User: What surface does this minibinder cover?

Reply: It covers a largely hydrophobic patch of helices and loops on GTP-dependent dephospho-CoA kinase from Thermoprotei. The structures are predictions, and every outcome is computed from them rather than measured.

User: These are the sequences.

Target: MFLKLPKELRKELKKPLGELIEVIPEKSMVKIVSLVNKLRPTKIISVGDVITQYMLMSGILPDLSIVDHKMYRRKIEFPFNYEGFYNIVVYVKNPPGHISEEAWNKIRKYLTTGLKALIVVDGEEDLLALPVIVEAPEGSLIFYGQPSTGVVFITVSNSIKGKIKNILKKFIKLKYLGQNISRTSK

Starting binder: SEEQKIRRVRLLEKFVETNGPNALAIYAEIMGNDALFEVLLDYAEFIGKEELRKKVEKLKEKVEKEKDKEKIIKLLMEFYKELIKYVKQ

A model of the two together, with the target as the first chain:
């Protein structure tokens, strides 16, 4: 089962889903550490390789991190192995432009354990911020990198959950990848 | 803050053990040389080892004088051999 991002929503999802911290991720870490210390969030979640790396190097181990390891290999001369920081490491498939049921089920599962988890995605992880918002406990902080925008954070509330659920209702529900869908039926 | 300092120190040990001889070069590439020396000095203080602190200061001086990236990487990899002895105690 898959949720496919419709073309008409791509522009909407290029806008930050939360508050922009900084355009340049390297400069954002003092602010991120301050937010974590001040807010004492229920859970801390990172989505994206770059933000995950900066958080780890600043002494913040997220309760859940979601990465694809592609940005790591393109930008950094040496391989950074951070899988050893987590209690649990799982590998899932999540095709570009989709949210897979497999990825969603792992997100739900590992947000309810007391263990630190890393989800490594074969595909793309950027849309998985949406199921994270839906599944995370209220008062959680979600940090993600958004290309050309910088680092964004979300404090999870029922208000943002409602907004995201409404966005997800507009996704195209598929049983199989490559399924053609008629849009003439209502 | 003291809480942030403790978090960084505790994660440094795991980072060094996980990433092996390249750990310090990786840290410097991501966070910068100054951040690396700050966390290493904080670590030496946390474990109470003045000898390590002095070694970090000498490393810092060598790296600050060096402009060749490959030579800096070699200095950091050599220092890893000293650092890992403290981490594994």
């Amino acid at each position: 089962m898959f949720l496919k991002l419709p073309k008409e929503l791509r522009k909407e999802l290029k806008k930050p889903l939360g508050e922009l911290i900084e355009v340049i991720p390297e400069k954002s870490m003092v602010k991120i550490v301050s937010l974590v210390n001040k807010l004492r969030p229920t859970k801390i979640i990172s989505v994206g390789d770059v933000i995950t790396q900066y958080m780890l190097m600043s002494g913040i181990l997220p309760d859940l991190s979601i990465v694809d390891h592609k940005m790591y290999r393109r930008k950094i001369e040496f391989p950074f192995n951070y899988e050893g920081f987590y209690n649990i490491v799982v590998y899932v498939k999540n095709p570009p432009g989709h949210i897979s049921e497999e990825a969603w089920n792992k997100i739900r599962k590992y947000l309810t354990t007391g263990l630190k988890a890393l989800i490594v995605v074969d595909g793309e992880e950027d849309l998985l911020a949406l199921p994270v918002i839906v599944e995370a406990p209220e008062g959680s902080l979600i940090f993600y990198g958004q290309p050309s925008t910088g680092v964004v954070f979300i404090t999870v509330s029922n208000s943002i959950k409602g907004k995201i659920k409404n966005i997800l209702k507009k996704f195209i529900k598929l049983k199989y990848l490559g399924q053609n869908i008629s849009r003439t039926s209502k | 803050s003291e809480e942030q300092k403790i978090r960084r120190v505790r994660l440094l040990e795991k980072f060094v053990e996980t990433n092996g001889p390249n750990a310090l070069a990786i840290y410097a590439e991501i966070m910068g040389n100054d951040a690396l020396f700050e966390v290493l000095l904080d670590y030496a203080e946390f474990i109470g080892k003045e000898e390590l602190r002095k070694k970090v200061e000498k490393l810092k001086e060598k790296v600050e004088k060096e402009k060749d990236k490959e030579k800096i990487i070699k200095l950091l990899m050599e220092f890893y051999k000293e650092l890992i002895k403290y981490v594994k105690q």

With that as the current lead, what does R8N+K14Y+N22M do?

Reply: Binder R8, K14 and N22 rest on target S58, F85 and F78, respectively. The variant scores below the start. It has no reliable predicted placement, leaving the cause unclear.

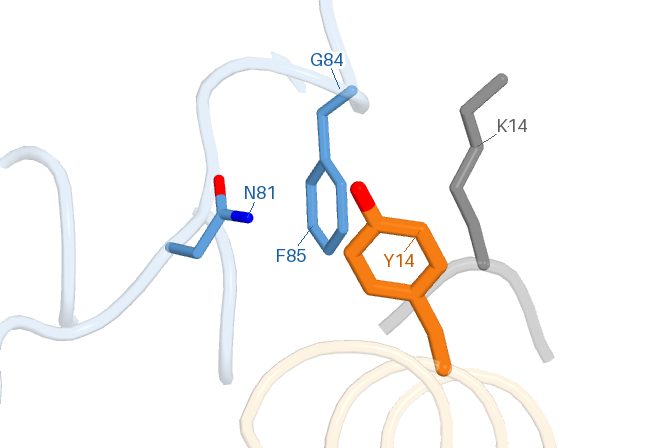
K14Y is shown with the old side chain gray, the new one orange, and target N81, G84 and F85 blue. Only one of the repeated predictions is pictured each time, with dashes for its possible hydrogen bonds; the description keeps to bonds found in a majority of the models.

User: What about F15M+M77K?

Reply: F15, in the binder's first helix, contacts target M57, F80 and F85; M77, in its fifth, has no steady partner. This step is superior by the score and becomes the current lead. M15 keeps target M57 and F80, while K77 grazes target F78. Flexible methionine may fit more easily, but neither edit is isolated.

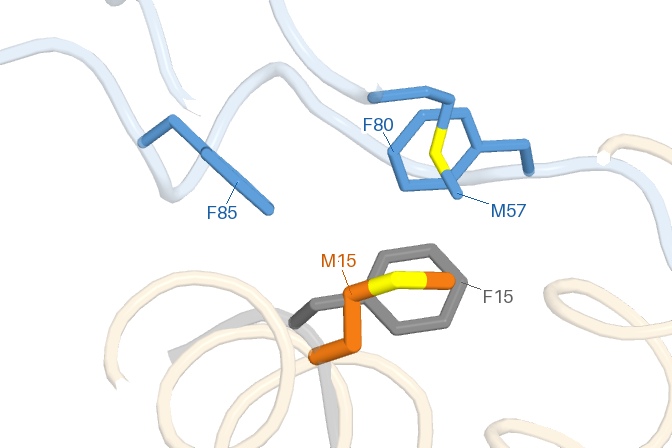
F15M is shown with target M57, F80 and F85.

User: And Q4S+T18S?

Reply: Q4 meets target V33 and hydrogen-bonds to the target's S58 backbone; T18 brushes target N81, G84 and F85. The score is about level, so the lead stays. S4 hydrogen-bonds to target N37, perhaps offsetting the lost bond, and S18 remains peripheral.

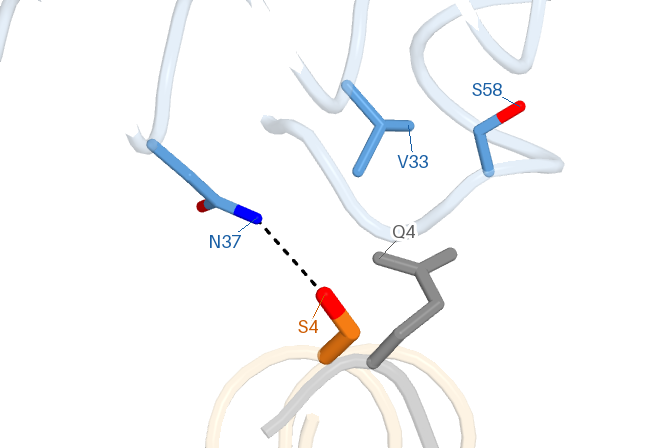
Q4S is shown with target V33, N37 and S58.

User: How does A25G+E29I fare?

Reply: In the binder's second helix, A25 has no steady contact and E29 skims target I76. The pair scores far below the lead. No dependable pose emerges; glycine may destabilize the helix, or isoleucine may suit an edge position poorly.

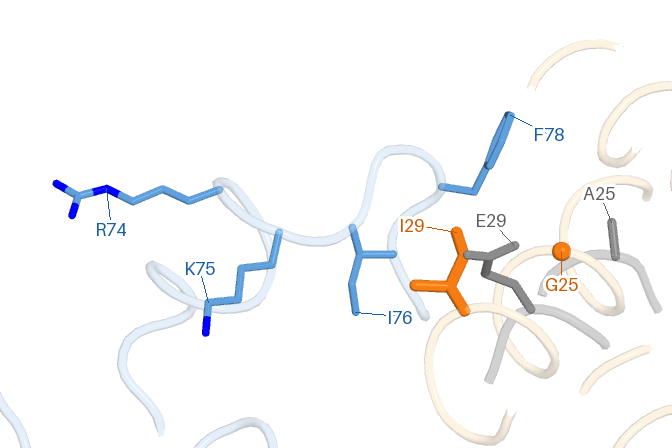
E29I and A25G appear with target R74, K75, I76 and F78.

User: What happens with T18I+I26V?

Reply: T18 lightly touches target N81, G84 and F85, and I26 sits against target F80. The result is roughly a tie, and neither edit is kept. I18 engages its neighbors more fully and V26 reaches target F78 and F80, so added contacts need not raise the score.

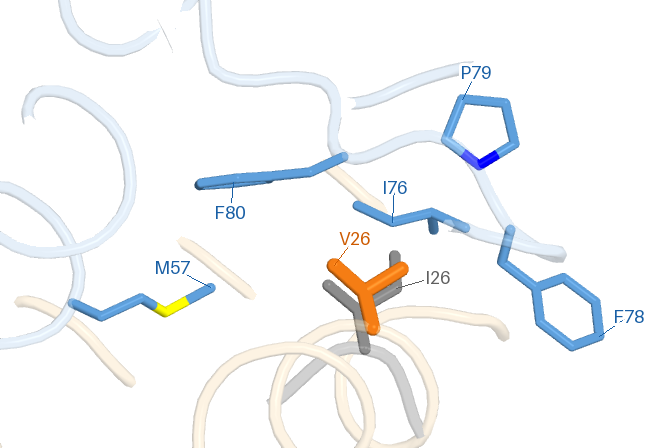
I26V appears with target F78, P79 and F80.

User: And E2K+E3L+N22D?

Reply: E2 has no steady partner, E3 forms a salt bridge with target R40, and N22 lies on target F78. This variant scores above the current lead and replaces it. K2 stays free, L3 grazes target N37, and D22 keeps target F78. Binder M15 and T18 gain packing against target F85, which may outweigh the lost bridge.

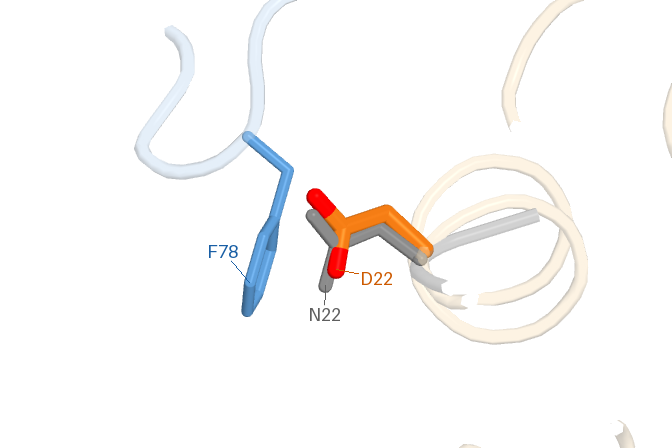
N22D appears with target F78.

User: What does R7K+L11Y+K14F do?

Reply: R7 hydrogen-bonds to target N37 and contacts target G59. L11 meets target M57 and F85, sharing the latter with binder K14. The step is far inferior by the score. The complex becomes uncertain, possibly because tyrosine crowds leucine's space.

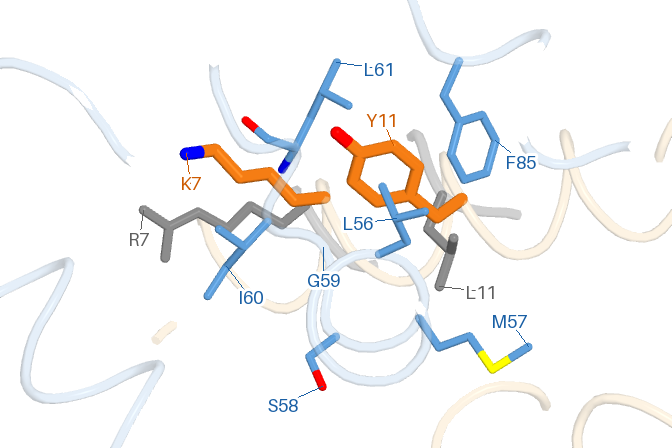
L11Y and R7K appear with target L56 through L61 and F85.

User: How about Q4A+E17R?

Reply: Q4 holds target V33 and the target's S58 backbone, while E17 lacks a steady contact. Together the edits score below the lead. Neither new side chain engages the target steadily, and the pairing leaves open which is responsible.

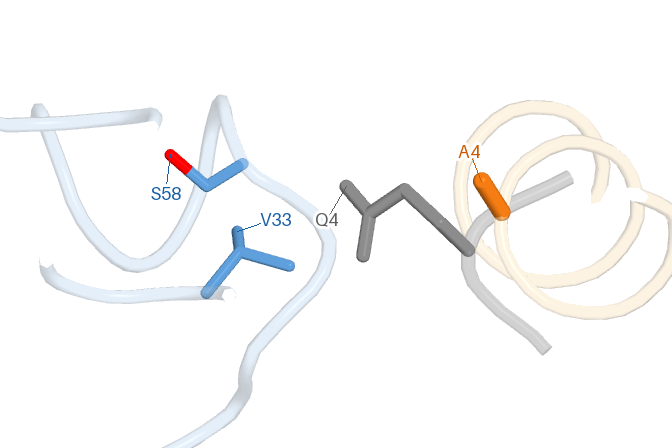
Q4A is shown with target V33 and S58.

User: And L3E+Q4A+L12F?

Reply: L3 brushes target N37, Q4 has those same contacts, and L12 has no steady partner. Scoring far above the current lead, this design takes its place. A4 only grazes target V33 and N37, and E3 and F12 make no lasting contact. However, binder R8 gains target S58, and binder L11 trades target M57 for G59 and I60. The first helix may settle differently, and Q4A's presence in the previous step cautions against crediting it alone.

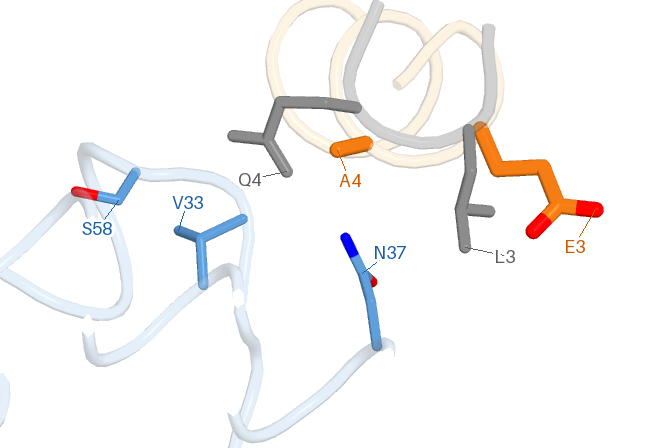
Q4A and L3E appear with target V33, N37 and S58.

User: What comes of K14M+N19S+I73R?

Reply: K14 leans on target F85, and I73 on target F78. N19 contacts target F80 and N81, hydrogen-bonding to the latter's backbone. The variant falls far below the lead in score. Its placement is unreliable; serine may be too short for that bond, and arginine may replace nonpolar packing poorly.

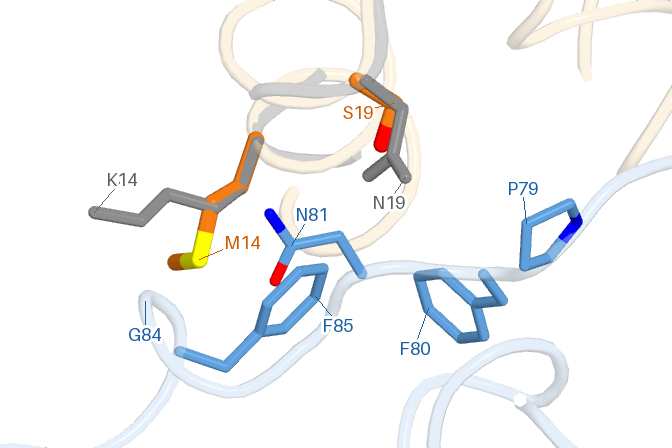
N19S and K14M, overlaid on the earlier design's pose, appear with target F80, N81 and F85.

User: And R8A+L11N+I30F?

Reply: R8 touches target S58, L11 covers target G59, I60 and F85, and I30 nestles among target Q53, Y54, M57 and F80. By the score, this is far inferior. A8 makes only glancing contact, N11 bonds to the target's L56 backbone but loses I60, and F30 swaps target F80 for I76. Binder Y27 also loses its hydrogen bond to target M57. Disturbed hydrophobic packing is a plausible cause.

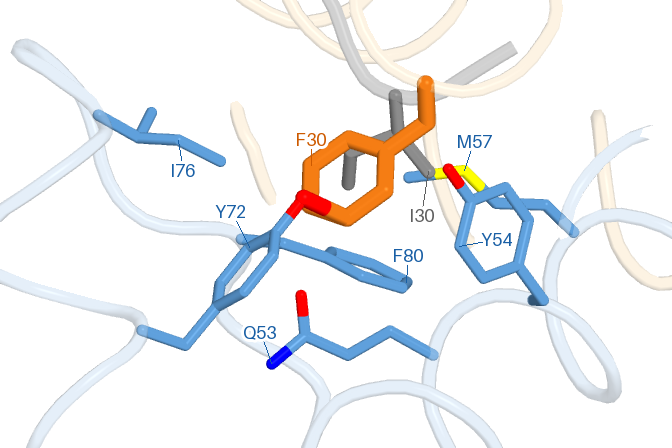
I30F appears with target Q53, Y54, M57, I76 and F80.

User: What about R7Y+L11Q+K69R?

Reply: R7 bonds to target N37, L11 covers target G59, I60 and F85, and K69 skims target E77. This step scores below the lead. Q11 hydrogen-bonds to the backbone of target L56 and L61, and R69 forms a salt bridge with target E77. Those gains may not repay losing target N37 and I60, or bringing binder E70 near the like-charged target E77.

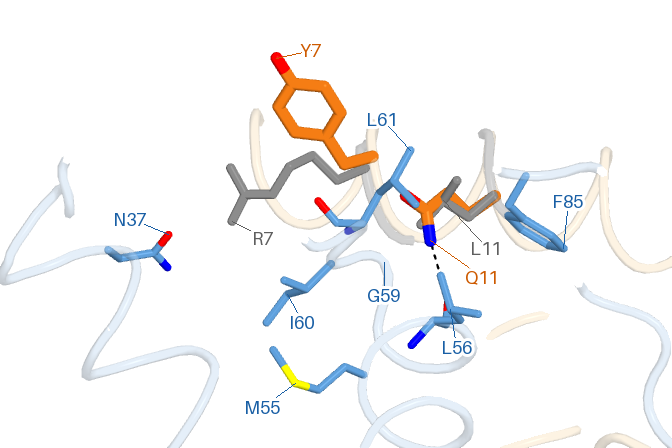
L11Q and R7Y appear with target N37, L56, G59, L61 and F85.

User: How does N19V+K77Y do?

Reply: N19 bonds to the target's N81 backbone, and K77 just reaches target F78. The pair is far inferior by the score. No trustworthy pose results, perhaps because valine's side chain cannot hydrogen-bond, though tyrosine may contribute.

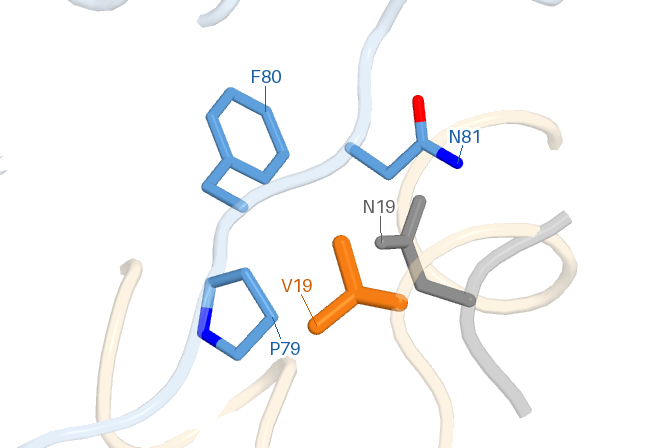
N19V is shown with target P79, F80 and N81.

User: And K14D+N19H?

Reply: K14 lies against target F85, and N19 against target F80 and N81. The score drops far below the lead's. The binding geometry is unresolved; aspartate lacks lysine's long nonpolar stem and histidine is bulkier than asparagine, so either could disrupt the fit.

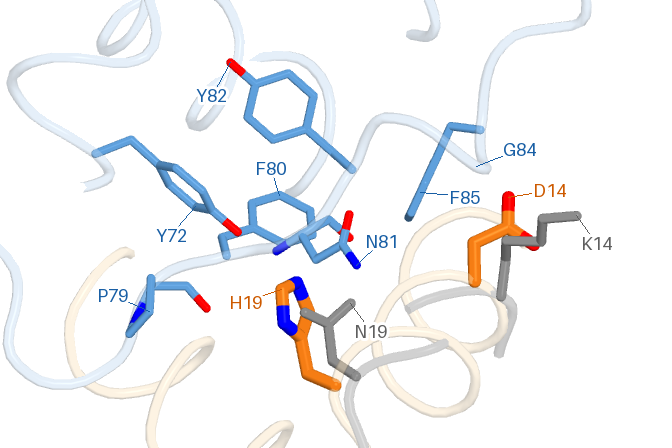
N19H and K14D, overlaid on the earlier design's pose, appear with target F80, N81 and F85.

User: What does M15F+I26E do?

Reply: M15 contacts target M57, F80 and F85, and I26 contacts target F78, P79 and F80. This variant scores far below the lead. It finds no convincing placement. Since the start accommodates F15, the likelier cause is glutamate's charge among nonpolar rings.

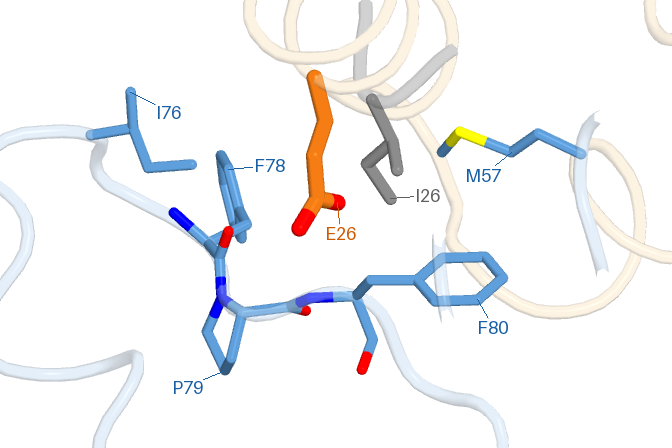
I26E is shown with target F78, P79 and F80.

User: And R7Q+N19Q+I30V?

Reply: R7 and N19 bond to target N37 and N81, respectively, while I30 spans target Q53, Y54, M57 and F80. The combination proves far inferior by the score. Q19 preserves its backbone bond, but Q7 loses target N37, V30 loses target Q53 and F80, and binder M15 also leaves that ring. These losses probably contribute.

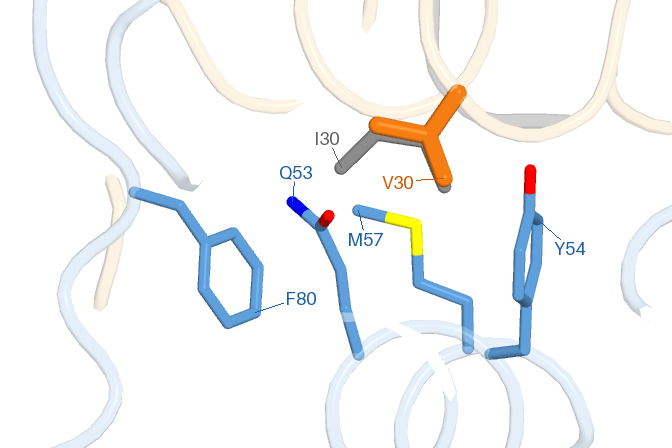
I30V appears with target Q53, Y54, M57 and F80.

User: What about A25V+Y27D?

Reply: A25 sits against target F78, while Y27 rests on target M57 and hydrogen-bonds to its backbone. The step scores far below the lead. The pose is uncertain; aspartate probably cannot match tyrosine's reach or packing, and valine may crowd target F78.

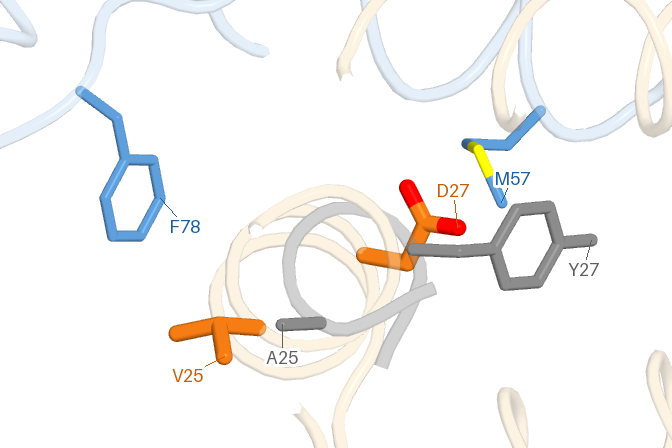
Y27D and A25V appear with target M57 and F78.

User: Which design is best overall?

Reply: The lead reached with L3E+Q4A+L12F scores far above the start and has a confidently predicted interface. With E3 restored, its net edits are E2K+Q4A+L12F+F15M+N22D+M77K.

Final binder: SKEAKIRRVRLFEKMVETNGPDALAIYAEIMGNDALFEVLLDYAEFIGKEELRKKVEKLKEKVEKEKDKEKIIKLLKEFYKELIKYVKQ

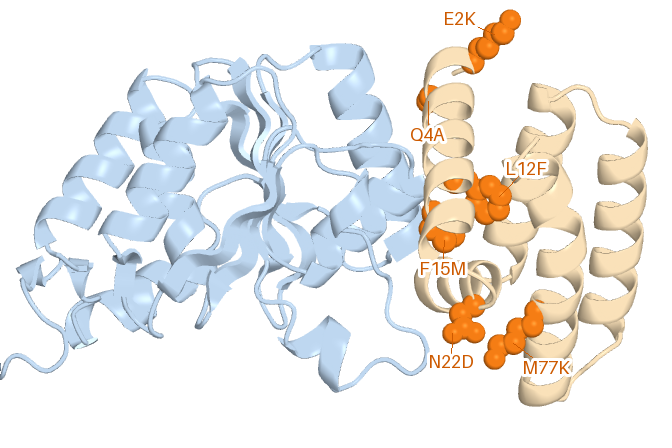
The final complex shows the target in pale blue, the binder in pale orange, and side chains differing from the start as orange spheres.

User: What does this target want from a binder?

Reply: The predictions favor nonpolar cover over target M57, F78, F80 and F85, although grouped edits make each position's role an inference. On the binder, that means leucine at 11, flexible methionine at 15, isoleucine or valine at 26 and isoleucine at 30, supported by small A25, M31, I73 and the long stem of K14. Around that core they favor hydrogen bonds from binder R7 to target N37, and from binder N19 and Y27 to the backbone of target N81 and M57.

Binder positions 4 and 18 appear more tolerant. The predictions disfavor designs with acidic residues at binder 14, 26 or 27, polar or aromatic replacements at 11, a larger or smaller side chain at 25 or 30, or substitutions at 7 and 19, even where new polar contacts form.